Scientist: The target is a helix-turn-helix domain protein from Mucisphaera calidilacus.

Target sequence: MSLAQWASGVTMSAADGRERFPVPRQIVTELDLNEFLAVAEDLTTRRHLNANLRRYLSTISILIVEYQQREGYLSKHTATGVEALKLLKQSNHLTQQDLAEILQTSRSNVGRILTQKGRITADHARRLADHFQLRADLFLE

Starting minibinder: SEAAARRRRLFAFFLGYFGAEEIRELYREFLRENGLDPDSVEFSEDLFEEFTQFLFRKYLERNGLIN

Computed backbone of the complex, before any changes:
Amino acid sequence: MSLAQWASGVTMSAADGRERFPVPRQIVTELDLNEFLAVAEDLTTRRHLNANLRRYLSTISILIVEYQQREGYLSKHTATGVEALKLLKQSNHLTQQDLAEILQTSRSNVGRILTQKGRITADHARRLADHFQLRADLFLE
Amino acid sequence: SEAAARRRRLFAFFLGYFGAEEIRELYREFLRENGLDPDSVEFSEDLFEEFTQFLFRKYLERNGLIN
């Protein structure tokens, strides 16, 4: 691989001919992340990948995960009650006011819980369990 | 957009949790579950949003968080 090829990307064989993909590099910015995520989204949804593309996908996946672990709170050590609550809030498109109504508490207290400045009580956990049809112990430390 | 940013963060998390190979298998399962033909389905932001929500459900199931 010449320096010019390194700078301009890499060419890989694909089912439809030759394609150009970004040269693997450490992900430092959100723009870097978005570039490699778009490629990962494409490659994970393709029906067929040859061995070179599988290795390329594996490589960029490692780089994406490394960035997420530095910048994100949803790492492999993330199964806490607050993190589960954040995932439920995000996936159900809930506001803090919606959660306040579910928990029977103030919006301000929901904000404290989500930033780990307040705690999820047993009553909160029961209400979440009833609302989402989950086990209450999920939300307790 | 904010929604797109949240989707990307979730996908990056699931890519790390499941791994690329399992994500590919889960995508095929997602298509079957929704009656979509893998040979004719076209990428869209809405489809991929639905797929990310499917991944979230699978994550919760595997962790015993839903039945």

Colleague: Every structure and every effect on binding here is computed from a prediction of the interface, and none is measured.

Scientist: The starting design is our reference. Its F56, in helix 3, rests on the target's L87 and L88. What does F56L do?

Colleague: Predicted binding is essentially unchanged, so the reference stays. Leucine still meets target L87, suggesting that a smaller hydrophobic side chain can serve here.

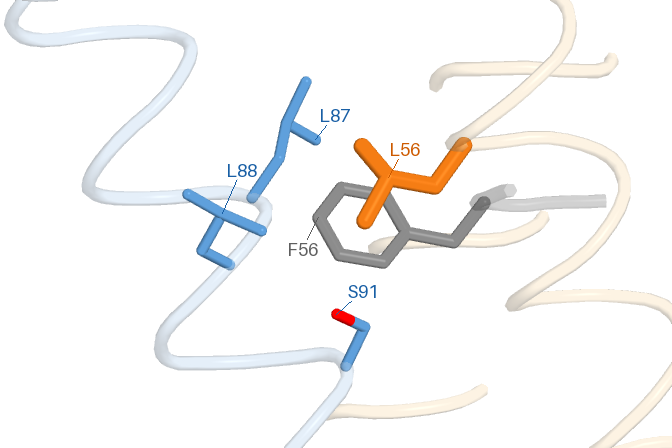
Binder replacement F56L near target L87, L88 and S91, with the old side chain gray, the new one orange and target residues blue. Throughout, dashed lines are the polar contacts of just the one model drawn; the discussion ignores those that don't recur across predictions.

Scientist: And E21I/L60S? Binder E21, in helix 2, forms a salt bridge with target R54, while L60, in helix 3, grazes target L88.

Colleague: The pair is predicted to diminish binding sharply, leaving no reliable pose. Losing either the charge pair or the hydrophobic leucine could be responsible.

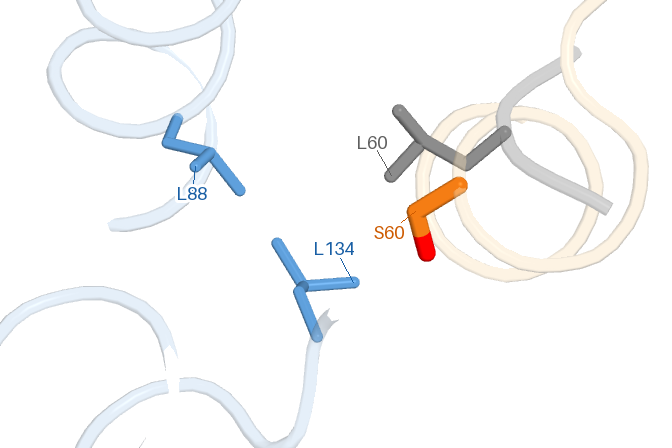
L60S near target L88 and L134, with the variant overlaid on the reference pose.

Scientist: In helix 1, F11V/A12D/F13G changes the residues lying against target E41, L37 and the L74–S75 loop, respectively.

Colleague: Predicted binding falls steeply, and the binder cannot be placed with confidence. Removing the rings and putting a charge beside a leucine probably spoils the packing, though no single replacement can be blamed.

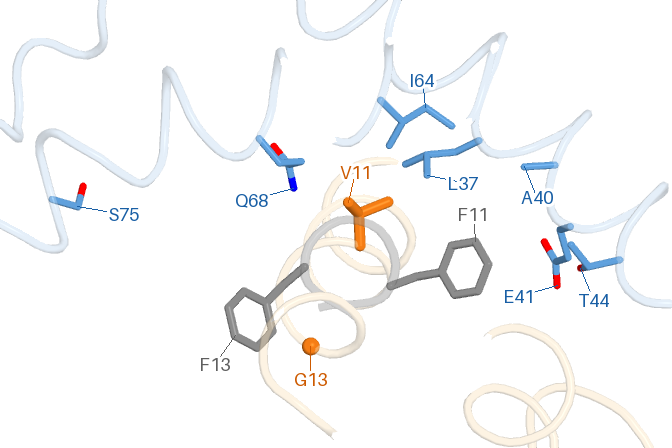
F11V and F13G with target L37, A40, E41, T44, I64, Q68 and S75.

Scientist: What about E49Y/F56H/Y59E in helix 3? E49 has no consistent partner, F56 sits on target L87 and L88, and Y59 brushes target A79.

Colleague: Binding is predicted to stay about level, and the reference stands. The pose shifts, H56 only skims target A79, E83, A84 and L87, and neither Y49 nor E59 holds a contact. This helix seems fairly tolerant at these positions.

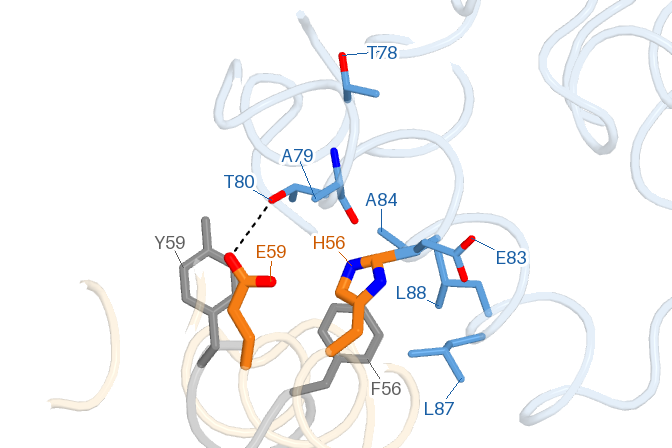
F56H and Y59E with target T78, A79, T80, E83, A84, L87 and L88.

Scientist: Binder R8, in helix 1, makes only glancing contact with target N34, L37 and E41. How does R8T fare?

Colleague: It is predicted to diminish binding greatly, with no dependable pose. Such light contacts don't explain the loss, although threonine is shorter, uncharged and less suited to a helix.

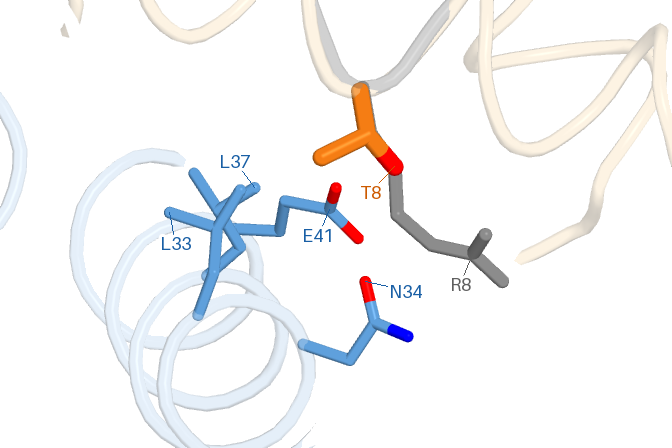
R8T near target L33, N34, L37 and E41, overlaid on the reference pose.

Scientist: Then R8F, a large ring at that same lightly touching position?

Colleague: Again the predicted loss is severe and the placement uncertain. Bulk alone apparently cannot stand in for arginine.

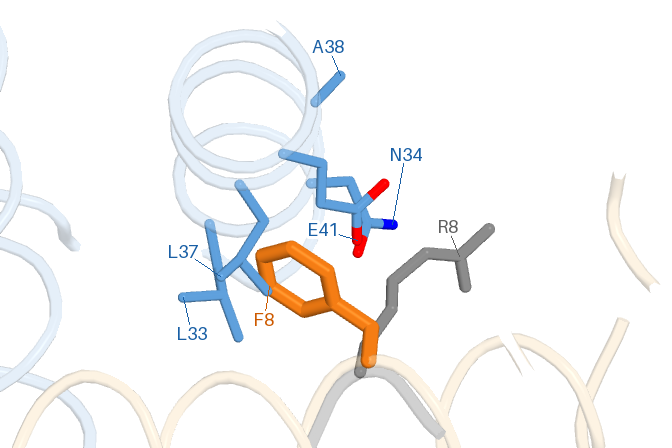
R8F near target L33, N34, L37, A38 and E41, overlaid on the reference pose.

Scientist: Binder R24, in helix 2, hydrogen-bonds to the target backbone at L43, R46 and R47. It also lies against target T44 and L49, near the like-charged R54. What happens with R24K?

Colleague: Even this conservative replacement is predicted to diminish binding drastically, and no convincing pose remains. Lysine keeps the charge, but its amine probably cannot span the backbone carbonyls as arginine's broad guanidinium group does.

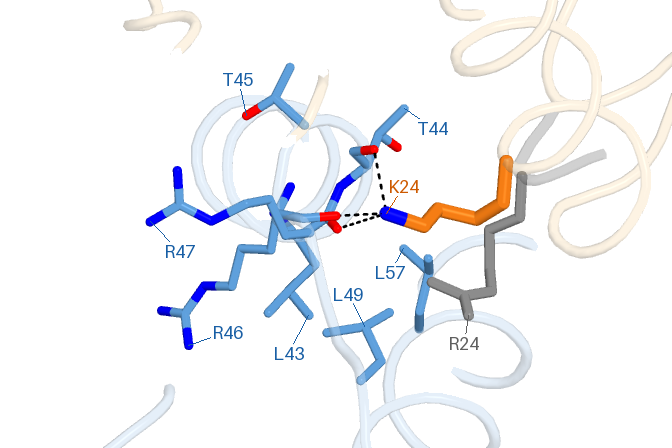
R24K with target L43, T44, T45, R46, R47, L49 and L57.

Scientist: Back at the arginine beside target N34, L37 and E41, what does R8M do?

Colleague: It brings another large drop in predicted binding, without a trustworthy pose. Methionine is long, flexible and comfortable in a helix, so the three replacements together point to arginine's charged, hydrogen-bonding tip.

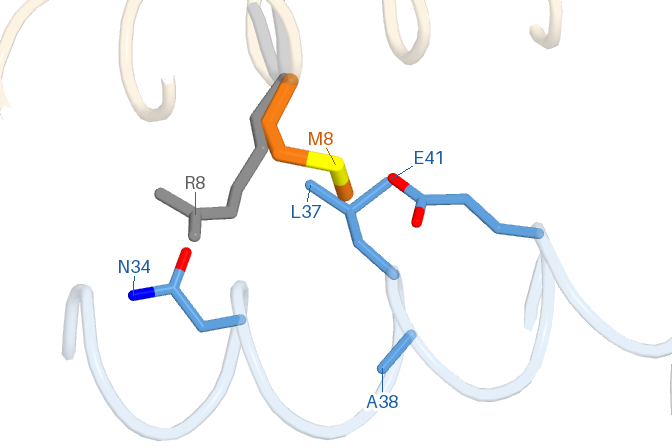
R8M near target N34, L37, A38 and E41, overlaid on the reference pose.

Scientist: P38I/L65Y changes two binder loop residues. P38 just reaches target R47, and L65 just reaches target L134.

Colleague: This variant is predicted to boost binding and becomes the reference. I38 settles against target R47, and Y65 against R135, D137 and L138. The pose shifts, with binder R8 now hydrogen-bonding to target N34. Fuller packing at these loops plausibly helps, but the credit can't be divided.

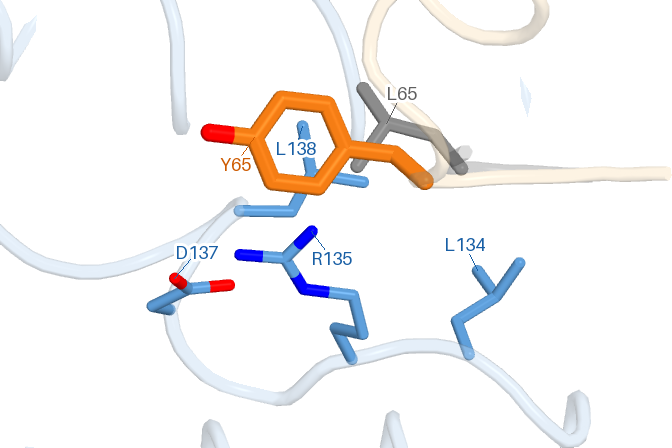
L65Y with target L134, R135, D137 and L138.

Scientist: From there, R8V/R24G? Binder R8 has that bond to target N34, and R24 still holds the target backbone at L43, R46 and R47.

Colleague: The prediction is for greatly diminished binding and no settled pose. Neither new residue can hydrogen-bond through a side chain, which fits the earlier sensitivity of both positions.

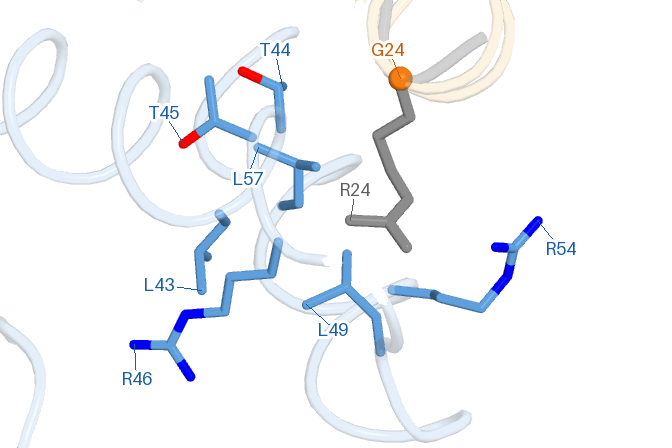
R24G with target L43, T44, T45, R46, L49, R54 and L57.

Scientist: What about L15S/E21W? Binder L15, in helix 1, nestles against target S61 and I64, and E21 pairs with target R54.

Colleague: Together they are predicted to diminish binding heavily. Serine makes no lasting contact, and tryptophan leans on target R54 without the salt bridge. Lost hydrophobic packing, lost charge pairing or both may be the cause.

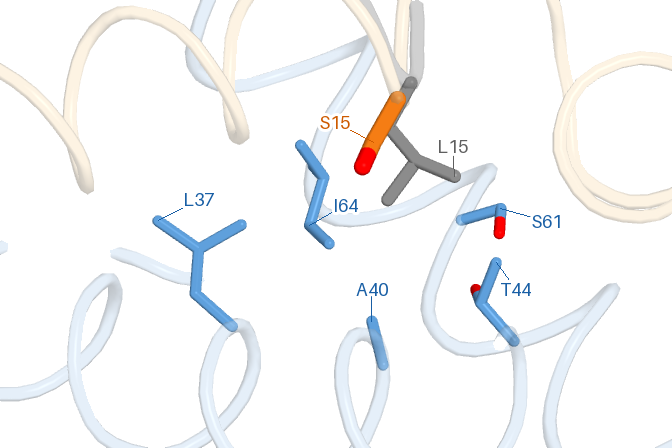
L15S with target L37, A40, T44, S61 and I64.

Scientist: Next is D39K/Y65D. The binder's loop residue D39 forms a salt bridge with target R47, and Y65 covers target R135, D137 and L138.

Colleague: Modelled binding is far weaker. The pose moves, K39 puts a positive charge beside target R47, and D65 loses touch with the target. Repulsion and the missing ring probably both contribute.

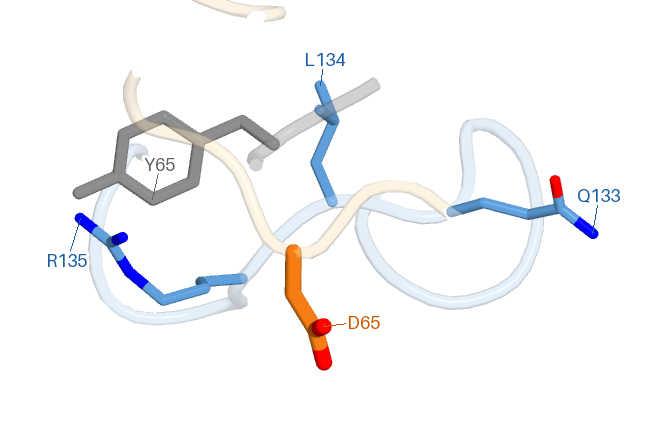
Y65D with target Q133, L134 and R135, with the old binder overlaid on the new pose.

Scientist: And R24Y/Y65I, replacing the arginine that holds the target's L43, R46 and R47 backbone and that same tyrosine?

Colleague: Expect much diminished binding. In a shifted pose, Y24 still bonds to the target backbone at R46 and R47, but not L43. I65 meets target L134 instead of the tyrosine's partners. Each looks like an incomplete substitute, though their effects aren't separated.

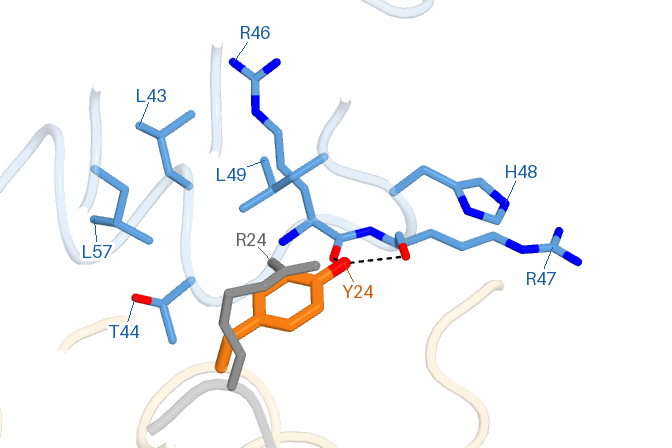
R24Y with target L43, T44, R46, R47, H48, L49 and L57.

Scientist: Binder R9, in helix 1, has a salt bridge to target E30, a backbone hydrogen bond to Q68 and contact with Y73. What comes of R9A?

Colleague: A boost in binding is predicted, and the replacement joins the reference. Alanine fits against target Y73 and L74, while binder A5, R6 and R8 gain packing on target H77, T78 and L37, respectively. A small side chain may let the helix seat better, outweighing the salt bridge.

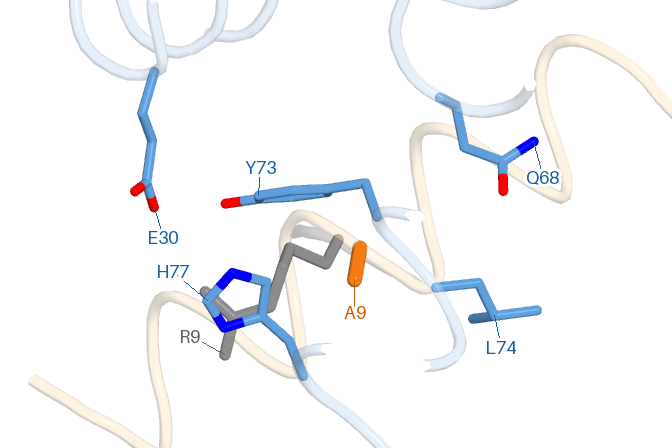
R9A with target E30, Q68, Y73, L74 and H77.

Scientist: Now R8V/A12V/Y65V. Binder R8 contacts target N34 and L37, A12 sits against target Q68, and Y65 against target R135 and L138.

Colleague: The variant is predicted to diminish binding profoundly, and its pose is unreliable. Losing R8 might suffice, so this says little about the other two valines.

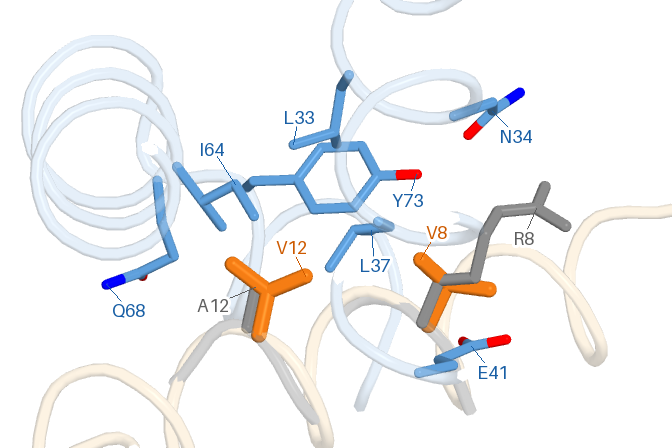
A12V and R8V near target L33, N34, L37, E41, I64, Q68 and Y73, overlaid on the reference pose.

Scientist: How about F13I/R24Y/Y65W? Binder F13 lies on target L74, R24 bonds to the backbone around target R46, and Y65 meets target R135 and L138.

Colleague: Predicted binding drops a long way, with no credible pose. The missing R24 is a likely cause, but the other replacements could add to it.

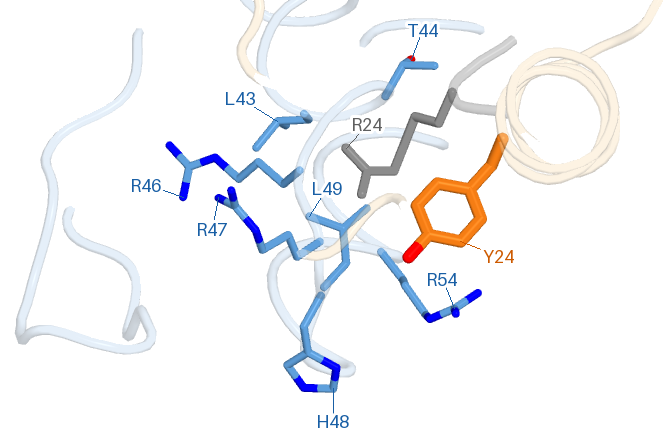
R24Y with target L43, T44, R46, R47, H48, L49 and R54.

Scientist: And L15F/F56I? Binder L15 touches target S61 and I64, while F56 now rests on target E83 and A84.

Colleague: These are predicted to diminish binding, though less severely. F15 additionally reaches target A40 and L57, and I56 moves to target L87 and S91. However, binder A5, R6 and R8 lose the packing they had gained, so the larger ring may unseat helix 1, although I56 could also be responsible.

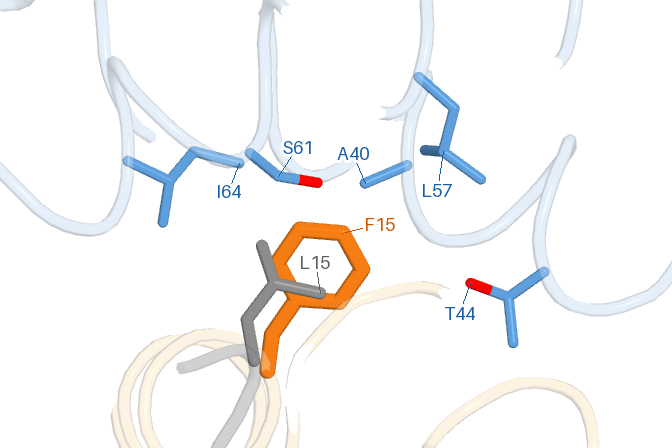
L15F with target A40, T44, L57, S61 and I64.

Scientist: What does A3E/R6L/L10F do in helix 1? A3 has no regular partner, and L10 touches target L74. R6 lies on target T78 and forms a salt bridge with E83, but sits near the positive K86.

Colleague: The combination is predicted to boost binding, making it the new reference. E3 makes a backbone hydrogen bond with target Q90, L6 lies along K86 and L87, and F10 spans L74, A79, E83 and L87. Binder F13 also gains target H77, T78 and A79. Broader hydrophobic packing and relief of repulsion probably help, though no replacement is isolated.

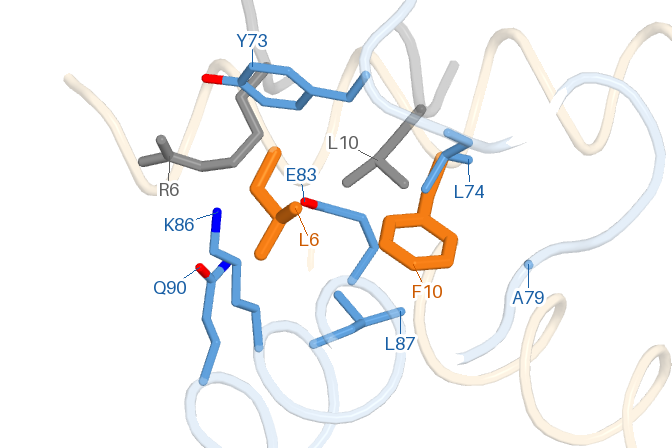
R6L and L10F with target Y73, L74, A79, E83, K86, L87 and Q90.

Scientist: Which design comes out best overall?

Colleague: That last one, carrying A3E/R6L/R9A/L10F/P38I/L65Y. Its interface is confidently modelled, and it is predicted to bind far better than the start.

Final sequence: SEEAALRRAFFAFFLGYFGAEEIRELYREFLRENGLDIDSVEFSEDLFEEFTQFLFRKYLERNGYIN

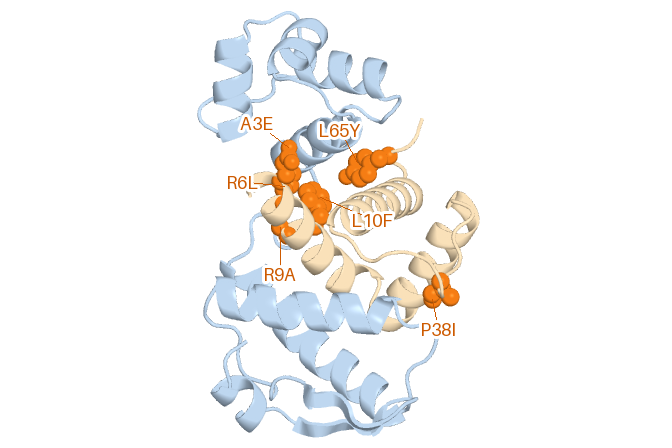
The final complex, with the target pale blue, the binder pale orange and side chains that differ from the start as orange spheres.

Scientist: So what does this target want from a binder?

Colleague: The predictions most clearly favor two binder arginines: R8 beside target N34 and L37, and R24 bonding to the target backbone at L43, R46 and R47. They also favor small alanine at binder position 9, facing target Y73.

The evidence from combined replacements is less direct. It supports hydrophobic L6, F10 and F13 against the target's L74–L87 stretch, along with F11 near target E41 and medium-sized L15 on target S61 and I64. In the binder's loops, it supports I38 and acidic D39 at target R47, and aromatic Y65 near target L138. Binder position 56 seems more forgiving.

The predictions argue against replacing either key arginine, even R24 with lysine, placing positive charge beside target R47, or swapping the packing residues of helix 1 for small or polar ones.